# An antibody Fv against a Haladaptatus PRC-barrel protein

The target is a PRC-barrel domain-containing protein from Haladaptatus: MATTDNGSAITTAMATTQITDDDEGKKVVDQTGDEVGIVEEVRHGTAHINPSPGITDKVKSKLGWGDTGEDTYPLQEEMVDSITDDEVRLSQ

The starting design, numbered sequentially along each chain: VH: EVQLLESGGGLVQPGGSLRLSCAASGFDVSRRNMGWVRQAPGKGLEWVSSIEKRSGETYYADSVKGRFTISRDNSKNTLYLQMNSLRAEDTAVYYCAKGRKFYPSLPFSYWGQGTLVTVSS VL: DIQMTQSPSSLSASVGDRVTITCRASQYIGDSLNWYQQKPGKAPKLLIYSEEYLYSGVPSRFSGSGSGTDFTLTISSLQPEDFATYYCQQTKNYPYTFGQGTKVEIK

The predicted pose of the binder on its target:
Amino acid sequence: MATTDNGSAITTAMATTQITDDDEGKKVVDQTGDEVGIVEEVRHGTAHINPSPGITDKVKSKLGWGDTGEDTYPLQEEMVDSITDDEVRLSQ
Amino acid sequence: EVQLLESGGGLVQPGGSLRLSCAASGFDVSRRNMGWVRQAPGKGLEWVSSIEKRSGETYYADSVKGRFTISRDNSKNTLYLQMNSLRAEDTAVYYCAKGRKFYPSLPFSYWGQGTLVTVSS
Amino acid sequence: DIQMTQSPSSLSASVGDRVTITCRASQYIGDSLNWYQQKPGKAPKLLIYSEEYLYSGVPSRFSGSGSGTDFTLTISSLQPEDFATYYCQQTKNYPYTFGQGTKVEIK
Repeated sequence: MATTDNGSAITTAMATTQITDDDEGKKVVDQTGDEVGIVEEVRHGTAHINPSPGITDKVKSKLGWGDTGEDTYPLQEEMVDSITDDEVRLSQ
Repeated sequence: EVQLLESGGGLVQPGGSLRLSCAASGFDVSRRNMGWVRQAPGKGLEWVSSIEKRSGETYYADSVKGRFTISRDNSKNTLYLQMNSLRAEDTAVYYCAKGRKFYPSLPFSYWGQGTLVTVSS
Repeated sequence: DIQMTQSPSSLSASVGDRVTITCRASQYIGDSLNWYQQKPGKAPKLLIYSEEYLYSGVPSRFSGSGSGTDFTLTISSLQPEDFATYYCQQTKNYPYTFGQGTKVEIK
């Protein structure tokens, strides 16, 4: 939800939820607060998530982290609900 | 490509001084937690010092406090370790290491090849 | 200071063996525990960070587990390139102390 800066603080706040390389190492949690991974690296504004070894295949598939055999998976911007000092919180 | 290249090691007498350099490429040293880890011949790893990206705050092992100073020069993308009042027990290979940008739980994801410091009369 | 104690100090194993190395912290460190591999004459390499997370490019035969003060590195099927010395490190509090190392040798 990116709009013009005339849209006020609401638009700016949503635009500033973009993950940056300052967020590397933050835990990634789902909407209930359960840990699903960790931000291993941020490249070109895209976070690459190392999934928790403890999450189920169902959860990995739901997040799109399933079937490629990759070590990490890119996090789609629309999946991010908020970024705190300690965590990246997902919208689902 | 992340690379770390240490230099400045060598033979020095007890009580002497030496400055180690760690030239970094592929990332900005000012945007990462950085550290020095040493390894005496035939021994294990010992953390020596870190500098935090956010605060620039510096931390030292008790064995080196007051004698060693970690610093960085952002214009040269280089980390330094100034070592004063050197002792025989400071003899080691010194590794420069890159940590995470924010989180300290993973301080050293990349390491240089090390530079040898020998302190003997 | 938080002391890190590894066990064993050394072990001999054959290719294909399951190898387990333990690391104990003198106080609670949560999940702030990393594992490194070092081969002779080389710099250490990161294997596991934040207790259980396998660093990119590290083979899946390596795994980390544990809780609070007691941690384990497991190699499920030892390969020739895995003969090395392994170190744990806590990063909960400064100074970021290492274990004394565990040397894994060819039987």

All structures and outcomes here are predictions from modeled complexes, not measurements.

## The VH loops and VL tyrosines

Problem: Where does VH K53G land relative to the starting design, our first incumbent?

Solution: Far below it in predicted binding. Lys53 in CDR-H2 forms a salt bridge with target Asp22. Glycine removes the charge and loosens the backbone, and no reliable complex emerges, suggesting that this bridge is an anchor.

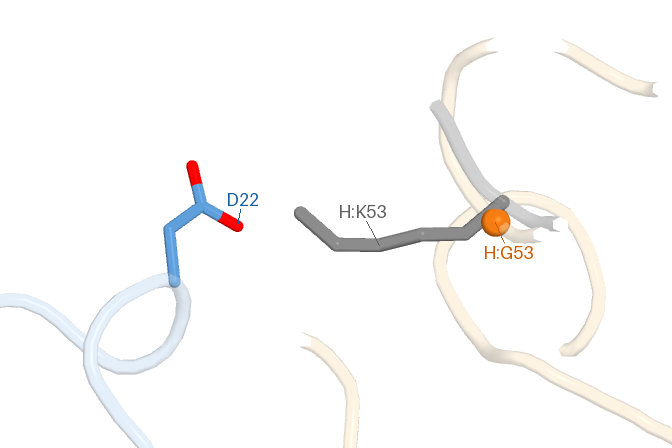
VH K53G overlaid on the earlier pose by target Asp22, with old side chains gray, new ones orange and target residues blue. These views use one predicted model apiece and draw its polar contacts as dashes; a bond that most other predictions lack is treated as absent in the text.

Problem: Does VL Y49F/S50D undermine what the incumbent does well?

Solution: Yes, severely, the prediction says. Framework Tyr49 rests against target Ile38 and Glu40 and hydrogen-bonds to Glu40 and Asn50, while VL Ser50 grazes target Lys27 and Ile38. Losing the tyrosine hydroxyl or adding charge near an acidic surface could explain why the pose becomes uncertain.

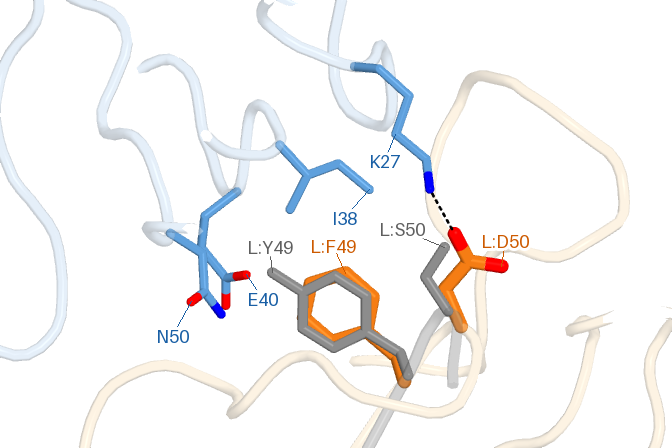
VL Y49F/S50D with target Lys27, Ile38, Glu40 and Asn50.

Problem: With VH R100K/K101T and VL E52Q/Y53F, does the binder hold on any differently?

Solution: Yes, its predicted hold is much weaker, with no dependable pose. In the incumbent, VH Arg100 hydrogen-bonds to the backbone of target Glu40, and VH Lys101 pairs with target Asp21. VL Glu52 and Tyr53 hydrogen-bond to target Ser52 and Glu35, respectively. With all these polar groups altered, no single swap can be blamed.

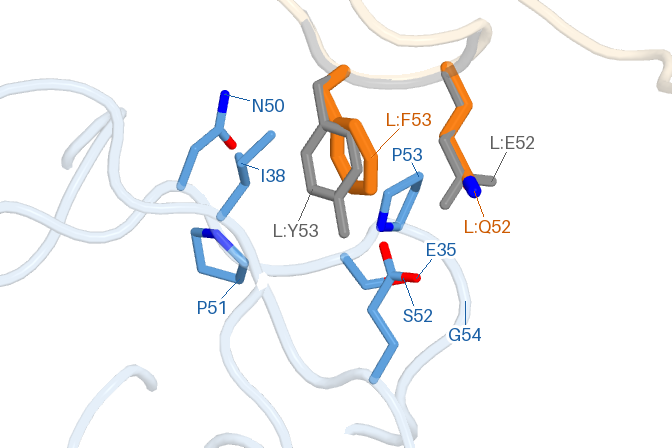
VL E52Q/Y53F overlaid on the earlier pose near target Glu35, Ile38 and Asn50 through Gly54.

Problem: How does binding shift, if at all, with VH R32M?

Solution: Predicted binding stays about level, so the incumbent remains. Arg32 in CDR-H1 only brushes target Asp21 and Glu24, and methionine settles against Asp21. The charge seems dispensable in this pose.

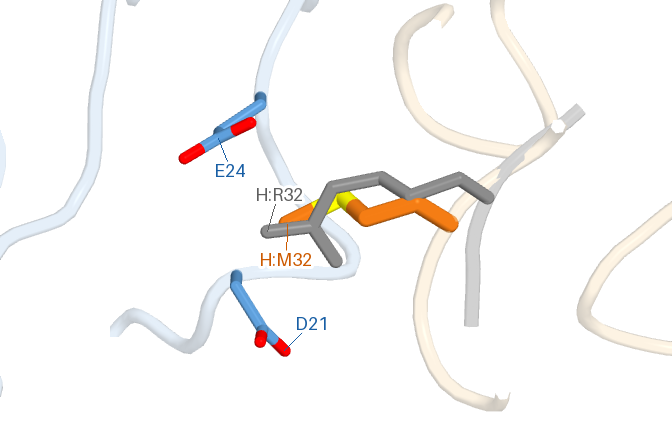
VH R32M with target Asp21 and Glu24.

## In and around CDR-L2

Problem: Where does VL D31I/Y49E/S50T/L54S land relative to the incumbent?

Solution: Far below, by prediction, and it cannot be placed with confidence. Isoleucine cannot keep the salt bridge from VL Asp31 to target Lys27, and glutamate at VL 49 would face target Glu40. Either could hurt. VL Leu54 bonds to target Asn50 through its backbone, which serine could in principle still do.

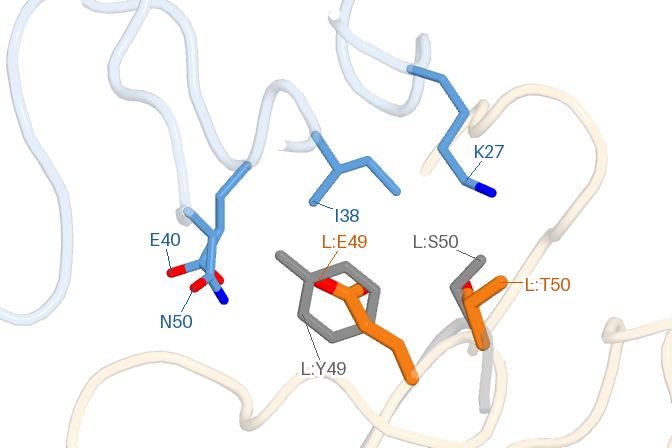
VL Y49E/S50T overlaid on the earlier pose near target Lys27, Ile38, Glu40 and Asn50.

Problem: Does VH R100K with VL Y49T/S50L/Y55M undermine the incumbent?

Solution: Yes, predicted binding drops sharply and the pose is unresolved. VH Arg100, VL Tyr49 and VL Tyr55 all lie against target Glu40. Removing both rings and the guanidinium group plausibly dismantles that pocket.

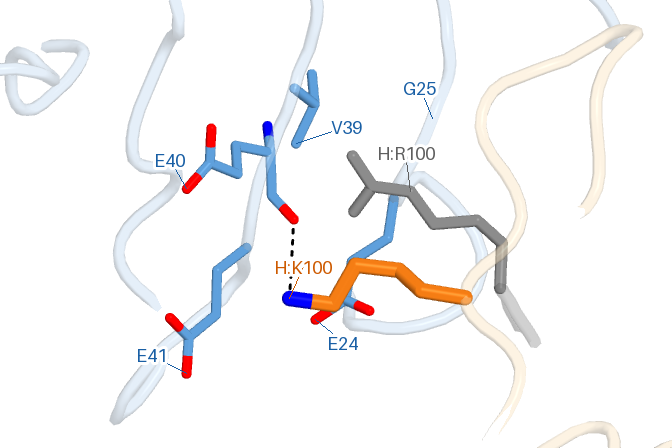
VH R100K near target Glu24, Gly25, Val39, Glu40 and Glu41.

Problem: With VH R31Q/Y103N and VL Y53T/S56G, does the grip change?

Solution: Yes, the modeled grip is far poorer, with no trustworthy arrangement. VL Tyr53 covers target Gly37, Ile38 and Asn50 through Pro53, a span threonine is probably too small to fill. The swaps also remove the side chains linking VH Arg31 to target Asp21 and VL Ser56 to target Glu40. VH Tyr103 has only glancing contacts to lose.

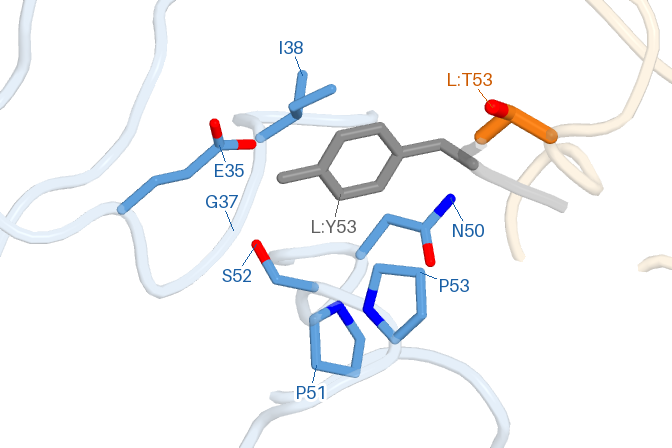
VL Y53T near target Glu35, Gly37, Ile38 and Asn50 through Pro53.

Problem: Which way does binding shift with VL E52I?

Solution: Upward in the prediction, making this the new incumbent. Glu52 hydrogen-bonds to target Ser52 and touches target Pro53, but sits near the like-charged target Glu35. Isoleucine gives up the hydrogen bond and keeps the proline contact. Relief from repulsion probably outweighs the lost bond.

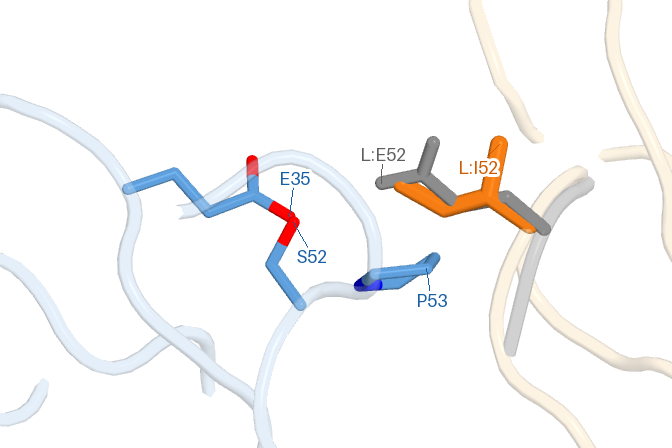
VL E52I with target Glu35, Ser52 and Pro53.

Problem: Where does VH F102E with VL Y49G/I52L/Y53N land?

Solution: Far below the incumbent in predicted binding, without a credible pose. VH Phe102 lies against target Glu24, Gly25, Lys26 and Asp85, where another acid may be repelled. Both VL rings over target Ile38 also disappear, obscuring any effect of the conservative I52L.

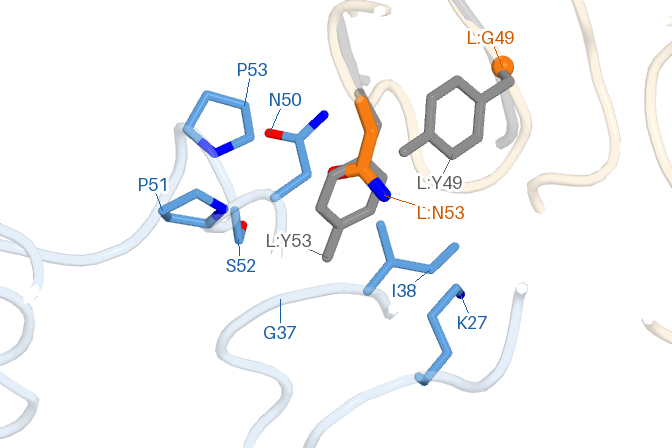
VL Y49G/Y53N overlaid on the earlier pose near target Lys27, Gly37, Ile38 and Asn50 through Pro53.

Problem: Does VL Y55E undermine the incumbent?

Solution: Yes, the predicted loss is large, and no convincing complex forms. Tyr55 leans on target Glu40. Glutamate likely costs twice, removing the ring and setting acid against acid.

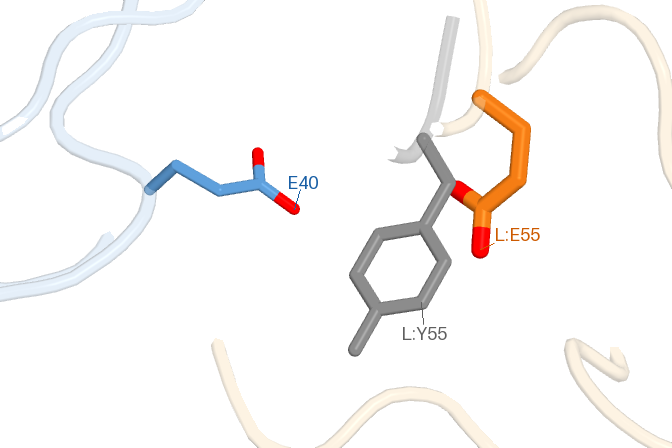
VL Y55E with target Glu40.

Problem: With VL L54F/Y55K, does the binder hold on differently?

Solution: Yes, it is predicted to hold far less well, and its placement is uncertain. Lysine might have paired with target Glu40, yet it does not rescue this variant. The tyrosine's shape may matter more than charge, although phenylalanine could also disturb the backbone bond from VL 54 to target Asn50.

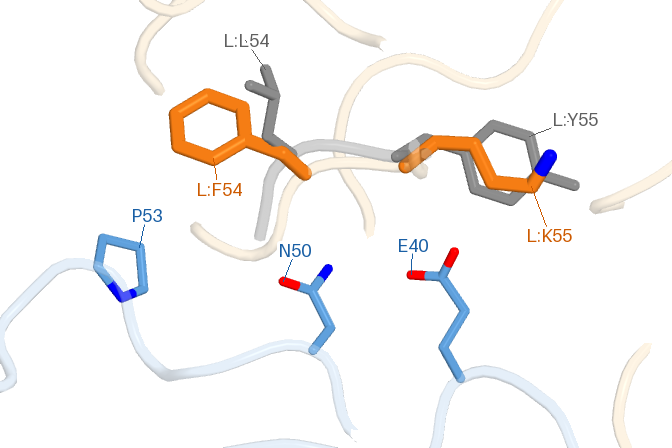
VL L54F/Y55K with target Glu40, Asn50 and Pro53.

## The VH loops and CDR-L3

Problem: How does binding shift with VH K53R and VL T91S?

Solution: Upward, as computed, and both swaps carry forward. VH Arg53 keeps the salt bridge to target Asp22, which its broad guanidinium group may suit, while VL 91 makes no steady contact before or after. VH Phe102 trades target Glu24 for Asp86. VH Arg100 loses its backbone bond to target Glu40, and VH Lys101 its bridge to target Asp21. These contacts do not clearly explain the gain, and neither swap is tested alone.

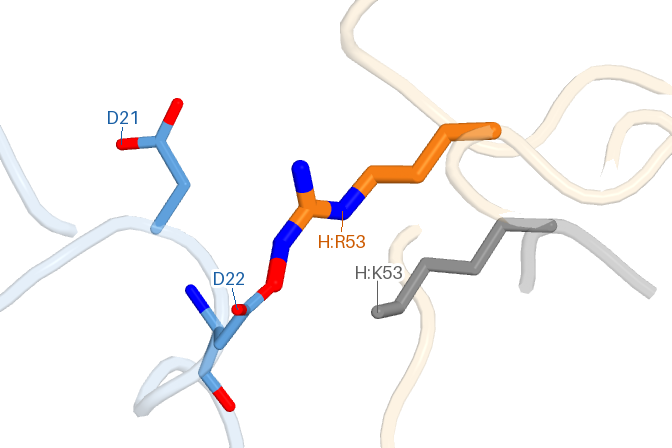
VH K53R with target Asp21 and Asp22.

Problem: Where does VH R32K/R100M with VL N93R land?

Solution: Above the incumbent in predicted binding, so it takes over. VH Arg32 by now bridges to target Asp21, and lysine switches to Glu24. VH Met100 rests on target Glu40, which arginine had come to merely skim, while VL 93 stays without a steady contact. VH Phe102 leaves target Asp86, and VL Ser56 loses its backbone bond to target Glu40. The new pairing or packing may help, but the credit cannot be divided.

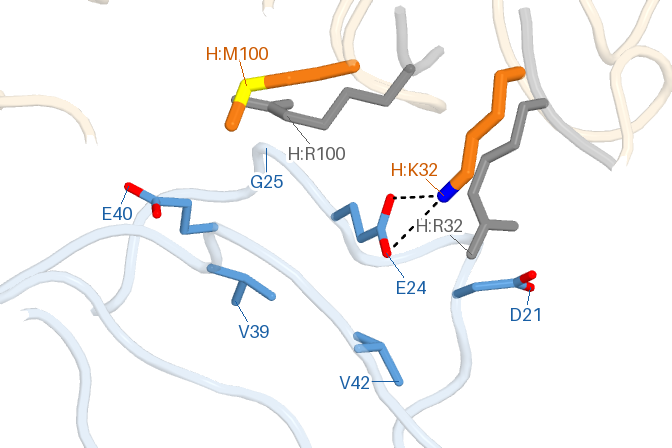
VH R32K/R100M near target Asp21, Glu24, Gly25, Val39 and Glu40.

Problem: Does VH V29F/Y103N/P104S/S109N undermine the incumbent?

Solution: No, it improves predicted binding and becomes the incumbent. None of these positions touches the target steadily, before or after. Elsewhere, VH Arg31 gains packing against target Asp21, and VH Lys101 moves from target Asp22 to Gly25. The swaps may reshape CDR-H1 and CDR-H3, though the contacts leave the cause open.

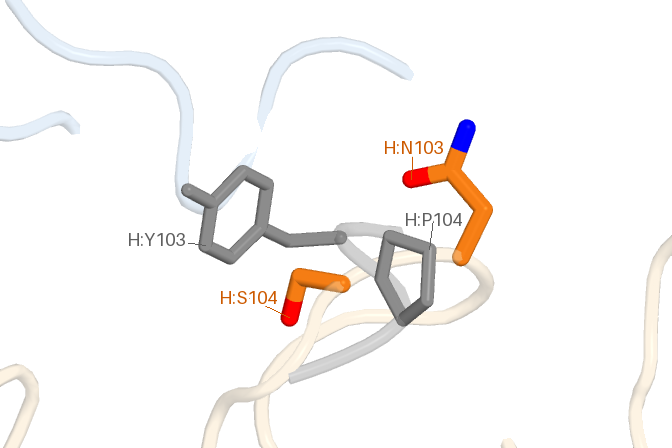
VH Y103N/P104S with the old binder overlaid on the new pose and no target residue close enough to draw.

## VL Tyr49 and the VH loops

Problem: With VH K101S and VL Y49N, does the hold change?

Solution: Yes, the predicted hold is much worse. VH Lys101 lies against target Gly25, whereas serine only grazes Glu24. VL Asn49 just reaches target Ile38 and lacks the tyrosine's bonds to target Glu40 and Asn50. The pose shifts, and VL Tyr53 loses its bond to the backbone of target Gly37. Shorter side chains apparently cannot bridge these gaps.

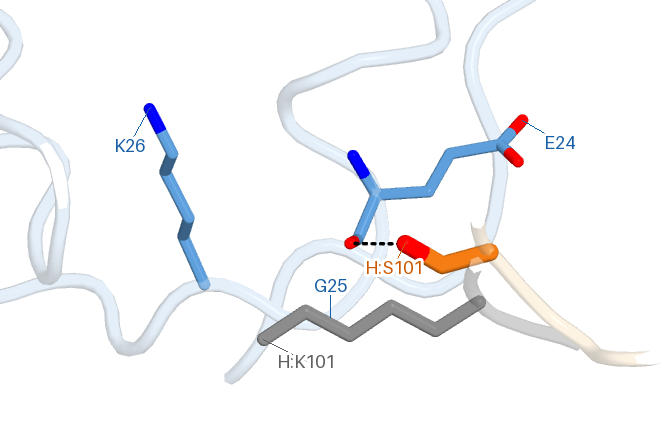
VH K101S near target Glu24, Gly25 and Lys26.

Problem: How does binding shift with VH K32E/M100Y and VL Y49N/Y53S?

Solution: Steeply downward in the prediction, leaving no reliable pose. Glutamate at VH 32 would repel target Glu24, the lysine's partner, and both central VL rings are gone. These seem likelier causes than replacing VH Met100, which now only brushes the target.

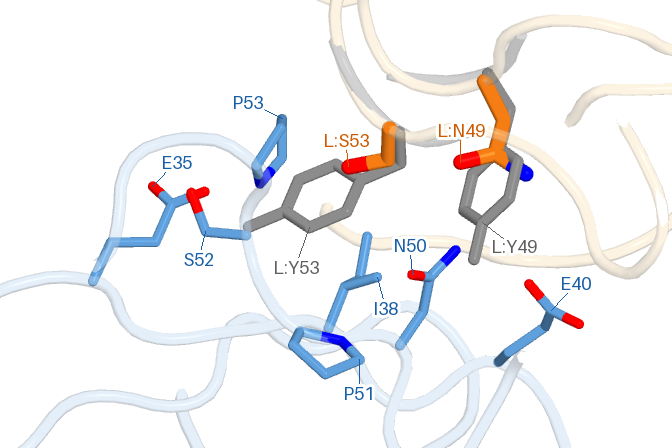
VL Y49N/Y53S overlaid on the earlier pose near target Glu35, Ile38, Glu40 and Asn50 through Pro53.

## The whole interface

The best design carries VH V29F/R32K/K53R/R100M/Y103N/P104S/S109N and VL E52I/T91S/N93R. Its interface is modeled with confidence, and its predicted binding is far better than the start's.

Its sequence: VH: EVQLLESGGGLVQPGGSLRLSCAASGFDFSRKNMGWVRQAPGKGLEWVSSIERRSGETYYADSVKGRFTISRDNSKNTLYLQMNSLRAEDTAVYYCAKGMKFNSSLPFNYWGQGTLVTVSS VL: DIQMTQSPSSLSASVGDRVTITCRASQYIGDSLNWYQQKPGKAPKLLIYSEIYLYSGVPSRFSGSGSGTDFTLTISSLQPEDFATYYCQQSKRYPYTFGQGTKVEIK

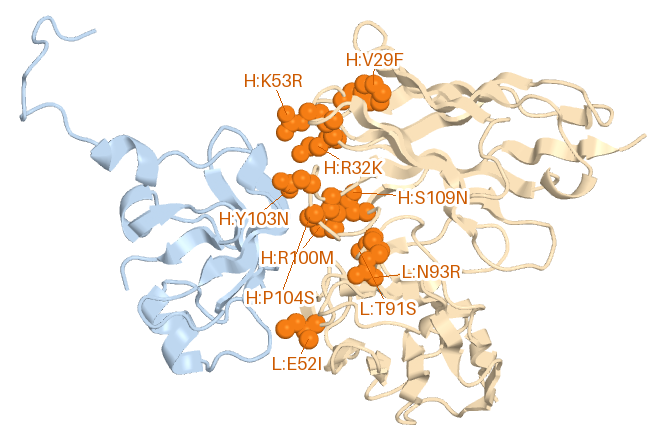
The final complex, with the target pale blue, the binder pale orange and side chains that differ from the start as orange spheres.

The predictions favor positive VH side chains facing the target's acidic Asp21, Asp22 and Glu24: Arg31, Lys32 and Arg53, although position 32 also tolerates methionine. Beside them, VH Lys101 and Leu106 cover target Gly25, and VH Phe102 meets target Asp22.

On VL, they favor tyrosines at 49, 53 and 55, spread over target Ile38, Glu40 and Asn50 through Pro53. Every variant replacing one fares far worse, though only Y55E is tested alone. VL Ile52 suits target Pro53, VL Asp31 pairs with target Lys27, and VL 54, 56 and 57 hydrogen-bond to target Asn50, Glu40 and Asp71, respectively.

The predictions disfavor stripping the side chain from VH 53, shrinking the VL tyrosines, and placing acids at VL 52 or 55, beside the target's Glu35 and Glu40.